The target was a PAAR domain-containing protein from Burkholderiales, possibly represented here by just one domain. The binding site spanned several strands and neighbouring loops, with a mixture of charged side chains, hydrophobic side chains and glycines. The binder was a nanobody (VHH) of 122 residues. All structures and binding effects described here were inferred by computation, not observed in experiments.

Target sequence: MSDNYTAPIAVLGNRTTHGGKIITATAGLTIDGRNVARVGDKVMCPEHGEVFITDGGAATIEGRRLARHGSTTSCGATIIVDGGGPSL

Starting nanobody: QVQLVESGGGLVQPGGSLRLSCAASGFTFSDYEMTWVRQAPGKGPEWIADIEGDGPRYRDDSTKGRFTISRDNAKNTLYLQMTSLKPEDTALYYCTAFKYPLDEDEPPSFYRGPGTQVTVSS

Residues are numbered sequentially along each chain, not by an antibody convention. In the starting model, the binder's Glu33 in CDR1 and Asp50 in CDR2 formed salt bridges with target Arg15 and Lys21. CDR3 brought Phe98, Tyr100 and Phe110 to the surface. The framework also took part: binder Trp47 lay against target Arg15, Thr17, Gly19 and Ile80, and its backbone hydrogen-bonded to that of Thr17.

Each trial was built on, and compared with, the best design so far, called the reference. At first this was the starting nanobody.

## Trial 1: position 110

When Phe110→Leu was introduced into the binder, predicted binding weakened. The CDR3 phenylalanine had rested against target Lys21, Met44 and Pro46. Leucine kept Met44 and Pro46 and reached Cys45, but lost Lys21, suggesting that the broader ring spanned this patch better. Nearby, target Glu47 lost its hydrogen bond with binder Gln39 and gained a salt bridge with binder Arg112. The substitution was dropped.

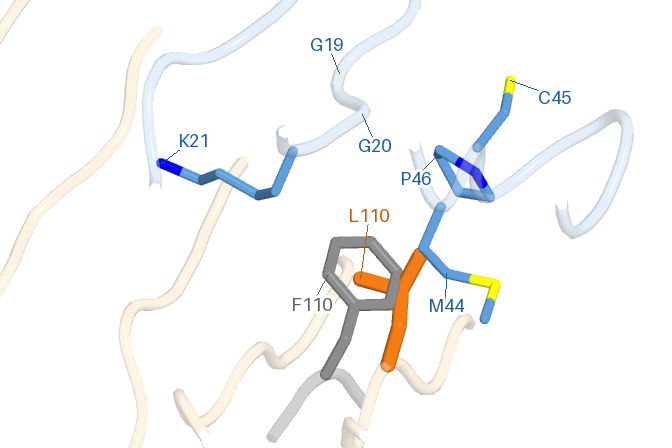
Phe110→Leu, with the old side chain in gray, the new one in orange and target residues, including Lys21, Met44 and Pro46, in blue. Only one of the repeated predictions is pictured each time, with dashes for its possible hydrogen bonds; the description keeps to bonds found in a majority of the models.

## Trial 2: positions 50 and 57

What Asp50→Tyr + Arg57→Asn did to predicted binding was reduce it sharply. In the reference, CDR2 Asp50 paired with target Arg15 and Lys21, while Arg57 paired with target Asp82 but sat near the like charge of Arg15. The variant could not be placed reliably on the target. Losing the acid at position 50 was a plausible cause, although neither substitution was tested alone.

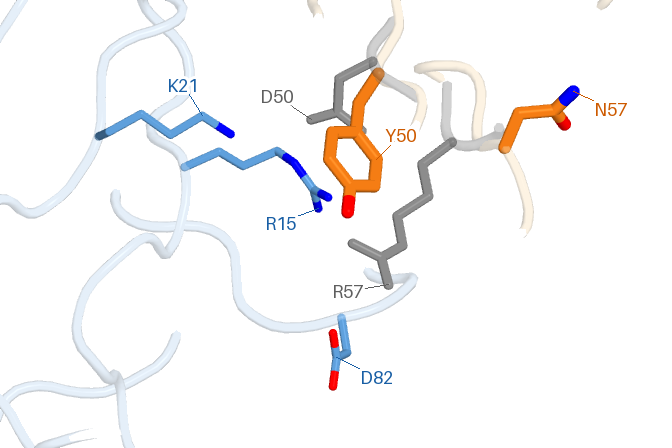
Asp50→Tyr + Arg57→Asn laid onto the reference pose, with target Arg15, Lys21 and Asp82.

## Trial 3: position 96

In terms of modelled binding, Thr96→Gln was a large step backward. This threonine, at the base of CDR3, only grazed target Gly19 and Pro46, yet its replacement left no trustworthy complex. Such faint contacts did not explain the loss; perhaps the longer side chain lacked room.

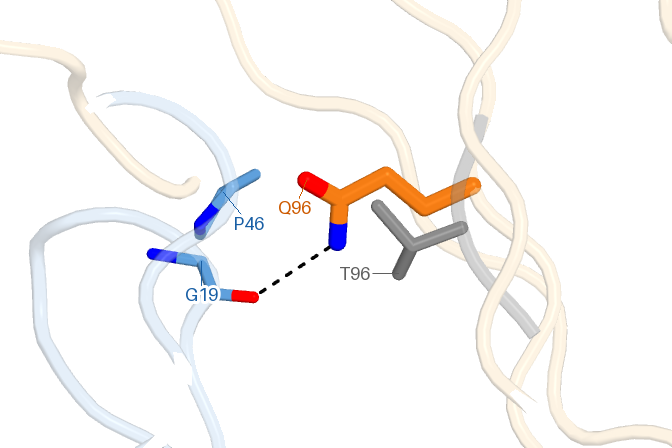
Thr96→Gln beside target Gly19 and Pro46.

## Trial 4: positions 98 and 110

The expected effect of Phe98→Leu + Phe110→Ser on affinity was strongly detrimental. Both CDR3 rings had contacted target Lys21, with Phe98 also covering target Gly13 and Phe110 covering Met44 and Pro46. Without them, the binder's placement became uncertain. Flat rings fit well against glycine backbone and the hydrocarbon stem of lysine, and the smaller replacements probably gave up much of that fit.

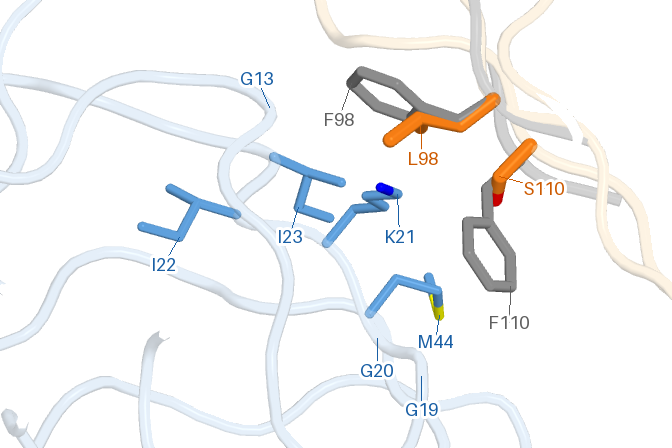
Phe98→Leu + Phe110→Ser laid onto the reference pose, near target Gly13, Lys21 and Met44.

## Trial 5: position 104

With Glu104→Asp in the binder, predicted binding stayed about the same. Either acid at this CDR3 position merely brushed target Asn35. The hydrogen bond from binder Tyr100 to the backbone of target Gly33 disappeared without evident cost, suggesting that it mattered little. The reference was kept.

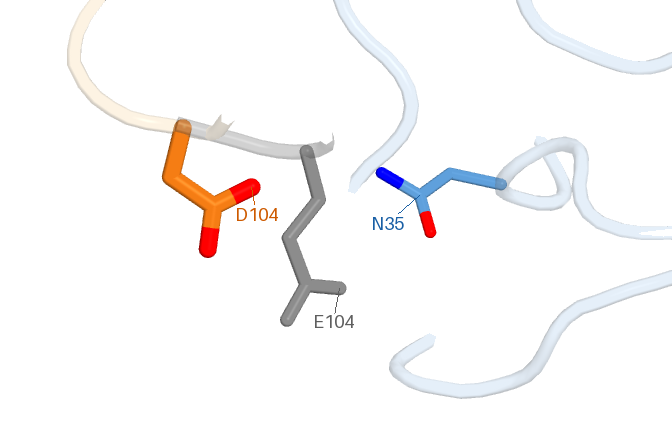
Glu104→Asp beside target Asn35.

## Trial 6: positions 103 and 110

Relative to the reference, Asp103→Ser + Phe110→Leu reduced computed binding. Position 103 in CDR3 made no lasting target contact with either side chain. Leu110 again held target Met44 and Pro46 while losing Lys21, and new contacts elsewhere, such as binder Thr96 against target Pro46, did not compensate. Since Phe110→Leu had fared similarly alone, it was the likelier cause.

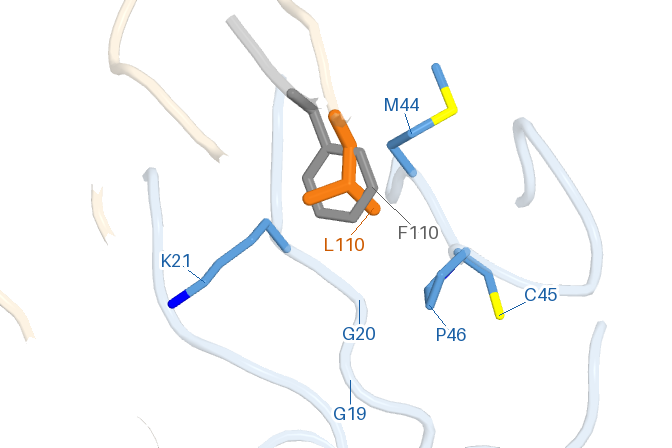
Phe110→Leu among target Lys21, Met44, Cys45 and Pro46.

## Trial 7: positions 33 and 110

For predicted binding, Glu33→Arg + Phe110→Thr was a major setback. The first substitution put a positive charge where CDR1 had formed salt bridges with target Arg15 and Lys21. The second removed the ring lying across target Lys21, Met44 and Pro46. No dependable binding arrangement emerged, and both charge repulsion and lost packing may have contributed.

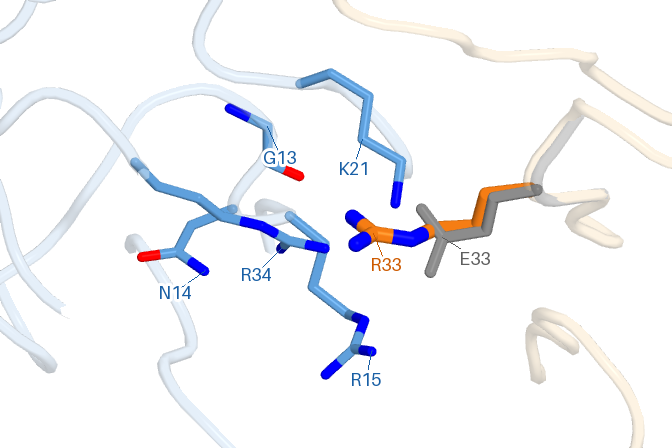
Glu33→Arg laid onto the reference pose, near target Arg15, Lys21 and Arg34.

## Trial 8: positions 57 and 98

The computed effect of Arg57→Ile + Phe98→Leu on affinity was severely detrimental. Isoleucine removed a positive charge near target Arg15, but could not keep the salt bridge to target Asp82. Leucine replaced the ring over target Gly13 and Lys21. The variant had no reliable placement, like the earlier one containing Phe98→Leu, which cast suspicion on that substitution without isolating it.

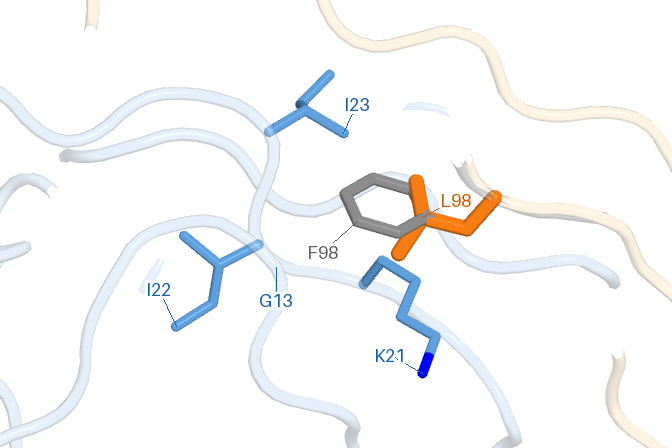
Phe98→Leu laid onto the reference pose, with target Gly13, Lys21, Ile22 and Ile23.

## Trial 9: positions 33 and 108

When Glu33→Ser + Pro108→Met was introduced, modelled binding weakened greatly. Glu33 had paired with target Arg15 and Lys21, and CDR3 Pro108 had leaned against target Ile23. The new complex was too uncertain for its contacts to be read. Serine could not supply the charge, while replacing a rigid proline may have loosened the loop.

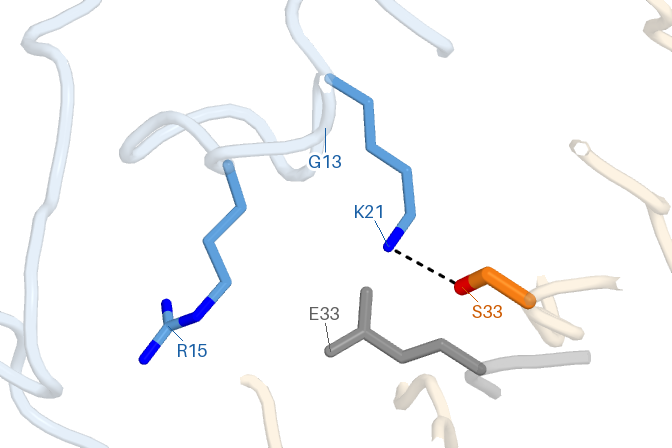
Glu33→Ser near target Gly13, Arg15 and Lys21.

## Trial 10: positions 57 and 107

What Arg57→Phe + Pro107→Arg did to predicted binding was improve it. In CDR2, Phe57 gave up the salt bridge with target Asp82 and instead lay against both that residue and target Arg15. Binder Glu52 also gained a salt bridge with Arg15. Position 107 in CDR3 had no persistent target contact before or after.

A neutral ring can rest against arginine without repelling it, so position 57 offered the more direct explanation, though the pair was not separated. Both substitutions entered the new reference.

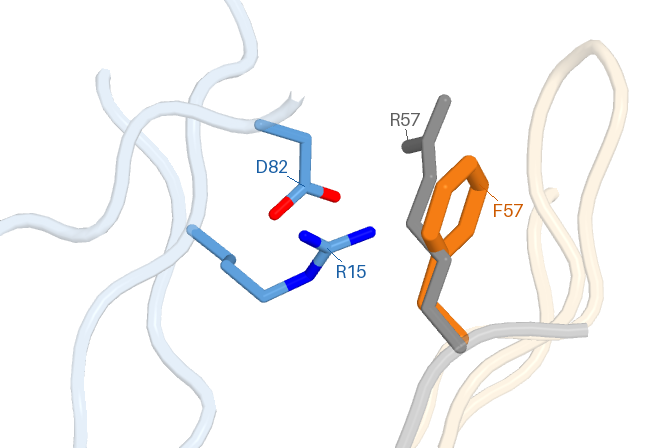
Arg57→Phe beside target Arg15 and Asp82.

## Trial 11: positions 99 and 101

In terms of computed binding, Lys99→Gly + Pro101→Ile was an improvement over the reference. Neither CDR3 position held a steady contact with the target in the reference or the variant. The difference appeared farther along the loop, where Arg107 now settled against target Ile23 and Thr24 and formed a salt bridge with target Glu50.

Adding glycine and removing proline both give a backbone more freedom, which may have let the loop bring Arg107 to the surface. Both substitutions were carried forward.

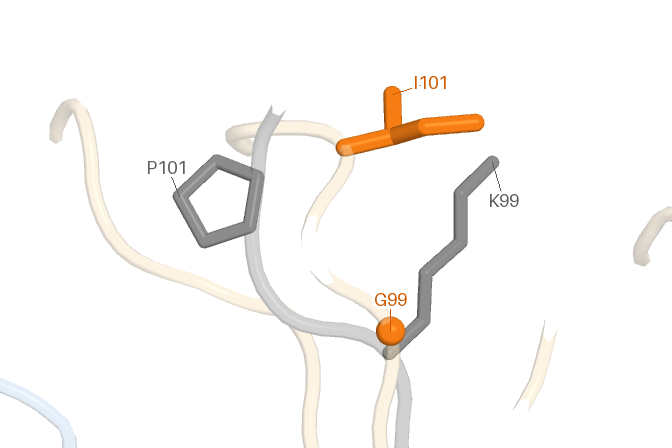
Lys99→Gly + Pro101→Ile, with no target residue close enough to be drawn.

## Trial 12: positions 98 and 110

The predicted effect of Phe98→Tyr + Phe110→Asp on affinity was highly detrimental. Tyrosine added a hydroxyl to the ring that had covered target Gly13 and Lys21, and aspartate put a charge where a ring had met target Met44 and Pro46. No convincing complex resulted. Burying polar groups without suitable partners is costly, which could have applied at either position.

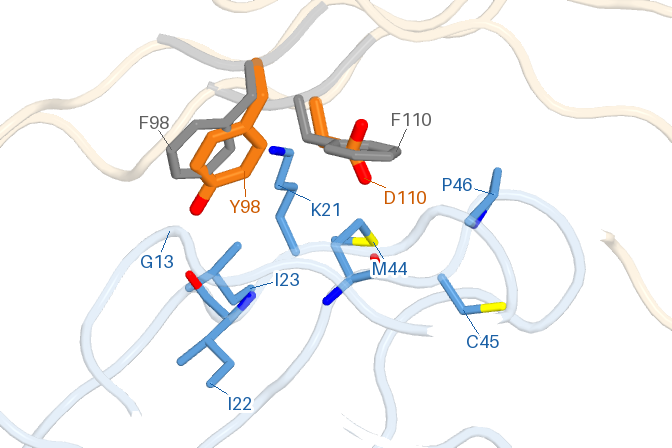
Phe98→Tyr + Phe110→Asp laid onto the reference pose, near target Gly13, Lys21, Met44 and Pro46.

## Trial 13: positions 57 and 98

Once Phe57→Ile + Phe98→His was introduced, expected binding fell steeply. The reference rings had contacted target Arg15 and Asp82 from position 57, and target Gly13 and Lys21 from position 98. The variant's position on the target was unresolved. Isoleucine lacks a flat face and histidine is smaller and more polar than phenylalanine, so either could have spoiled the packing.

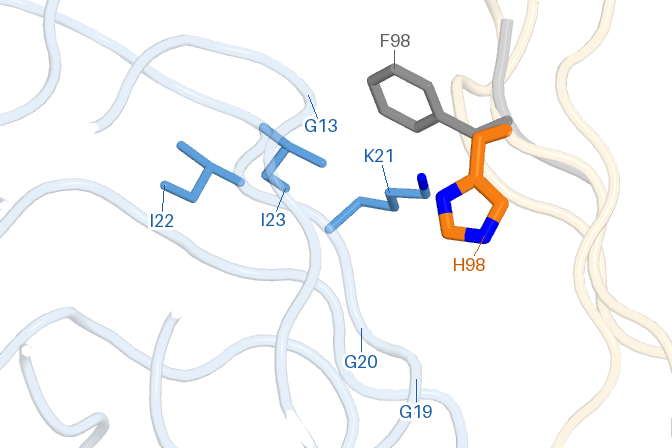
Phe98→His laid onto the reference pose, near target Gly13, Lys21 and Ile23.

## Trial 14: positions 50 and 98

Compared with the reference, Asp50→Thr + Phe98→Met greatly reduced modelled binding. Threonine lost the salt bridges to target Arg15 and Lys21, only skimming Arg15 and Gly19. Methionine kept target Lys21 but exchanged Gly13 for Met44. The binder shifted, and its framework Trp47 lost both its contact with target Arg15 and its backbone hydrogen bond to Thr17. One or both original residues apparently helped to hold the wider interface in register.

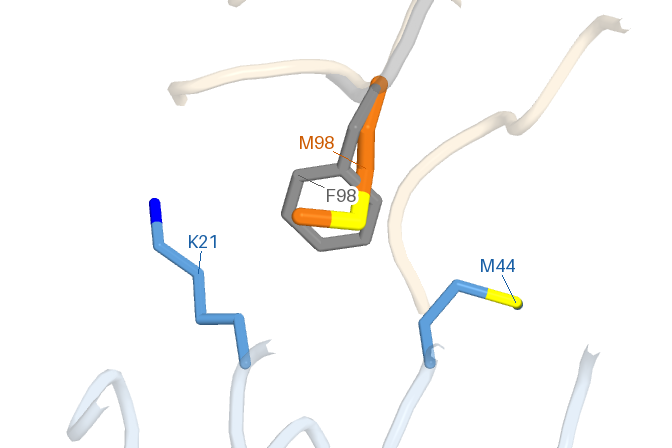
Phe98→Met with target Lys21 and Met44, the old binder laid onto the new pose.

## Trial 15: positions 100 and 110

In predicted binding, Tyr100→Glu + Phe110→Trp fell far behind the reference. Tyr100 had rested against target Leu12 and Arg34, hydrogen-bonding to the latter, whereas glutamate made no lasting contact despite its complementary charge. Trp110 retained target Met44 and Pro46 but not Lys21, so a larger ring did not reproduce the phenylalanine's contacts here. The binder also moved, and its Asp50 lost the salt bridge to target Lys21.

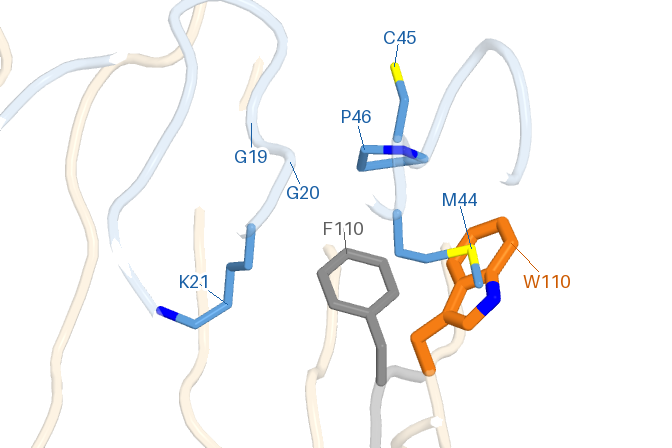
Phe110→Trp near target Lys21, Met44 and Pro46.

## Trial 16: positions 52 and 96

The modelled effect of Glu52→Asp + Thr96→Ile on affinity was strongly detrimental. CDR2 Glu52 had bridged to target Arg15 and Lys21, but the shorter aspartate reached only Arg15. Ile96 made only glancing contact with target Pro46. The pose changed, pulling binder Pro45 away from target His18 and Glu47. The acid's reduced reach may have mattered, as may extra bulk at position 96, where glutamine alone had already fared badly.

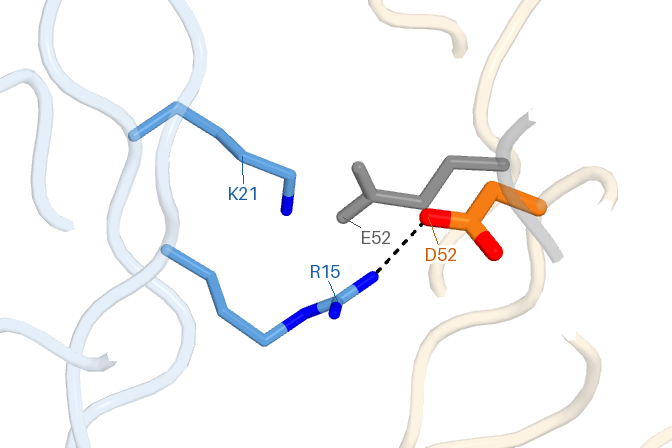
Glu52→Asp beside target Arg15 and Lys21.

## Trial 17: positions 52 and 100

With Glu52→Trp + Tyr100→Gln introduced, computed binding became much weaker. Neither new side chain engaged the target consistently. Position 52 thus lost its salt bridges to target Arg15 and Lys21, and position 100 its contacts with target Leu12 and Arg34. Binder Phe98 also came away from target Gly13. Charge pairing and packing were lost together, so their shares could not be told apart.

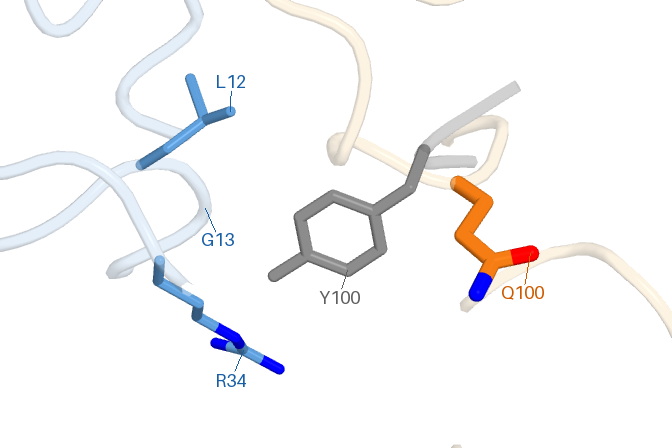
Tyr100→Gln near target Leu12, Gly13 and Arg34.

## Trial 18: positions 100 and 107

What Tyr100→Leu + Arg107→Tyr did to predicted binding was essentially nothing. Leu100 kept target Leu12 but let go of Arg34, and Tyr107 kept target Ile23 and Thr24 without the salt bridge to Glu50. Packing may therefore have mattered more than polar bonds at these positions, although opposing effects could have cancelled. The reference was unchanged.

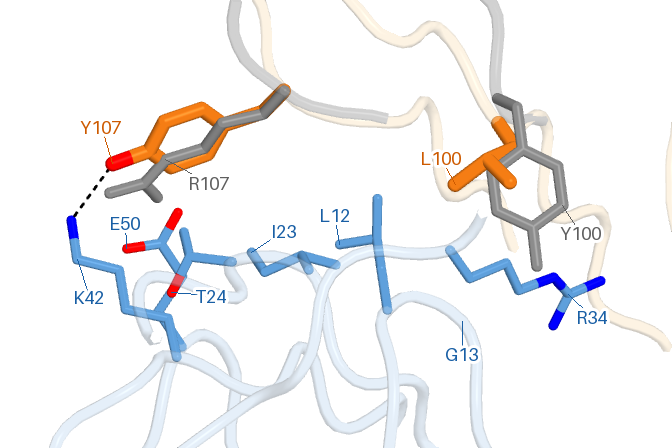
Tyr100→Leu + Arg107→Tyr with target Leu12, Ile23, Thr24, Arg34 and Glu50.

## Trial 19: position 55

In terms of expected binding, Gly55→Asn was an improvement over the reference. Neither glycine nor asparagine at this CDR2 position stayed in touch with the target, so the contacts did not explain the gain. The substitution was kept.

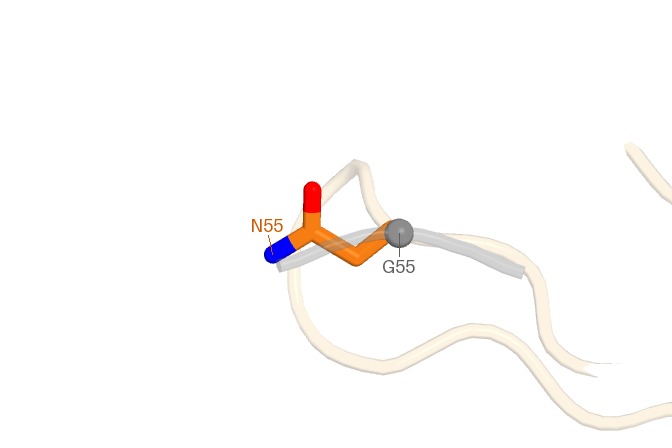
Gly55→Asn, with no target residue near enough to be drawn.

## The resulting design

The best design overall came from trial 19 and carried Gly55→Asn + Arg57→Phe + Lys99→Gly + Pro101→Ile + Pro107→Arg. It was predicted to bind far better than the starting nanobody, and its interface was modelled with confidence.

Final sequence: QVQLVESGGGLVQPGGSLRLSCAASGFTFSDYEMTWVRQAPGKGPEWIADIEGDNPFYRDDSTKGRFTISRDNAKNTLYLQMTSLKPEDTALYYCTAFGYILDEDERPSFYRGPGTQVTVSS

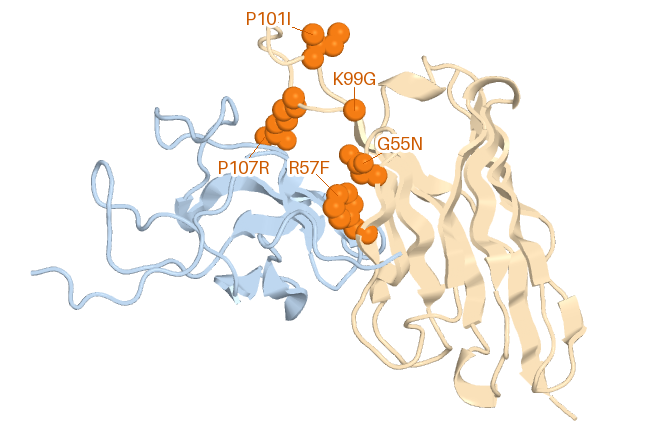
The whole final complex, with the target in pale blue, the binder in pale orange and side chains that differ from the start as orange spheres.

The predictions favored a binder that met target Arg15 and Lys21 with both acids and flat, nonpolar rings. Binder Glu33, Asp50 and Glu52 supplied the charge, while Phe57 lay against Arg15, and Phe98 and Phe110 against Lys21. Of these positions, only 110 was changed alone, so the other preferences rested on paired substitutions. The binder's framework, which was never varied, completed the interface with Trp47 at target Thr17, and Gln39, Pro45, Tyr94 and Arg112 around target Pro46 and Glu47.

Elsewhere, the predictions allowed more choice: tyrosine or leucine at binder position 100 to cover target Leu12, and arginine or tyrosine at 107 to cover target Ile23 and Thr24. They also favored binder Asn55, and Gly99 together with Ile101, without any steady contact from those residues. They disfavored variants that removed, shortened or reversed the central acids, replaced Phe98 or Phe110, enlarged Thr96, or put glutamate or glutamine at position 100.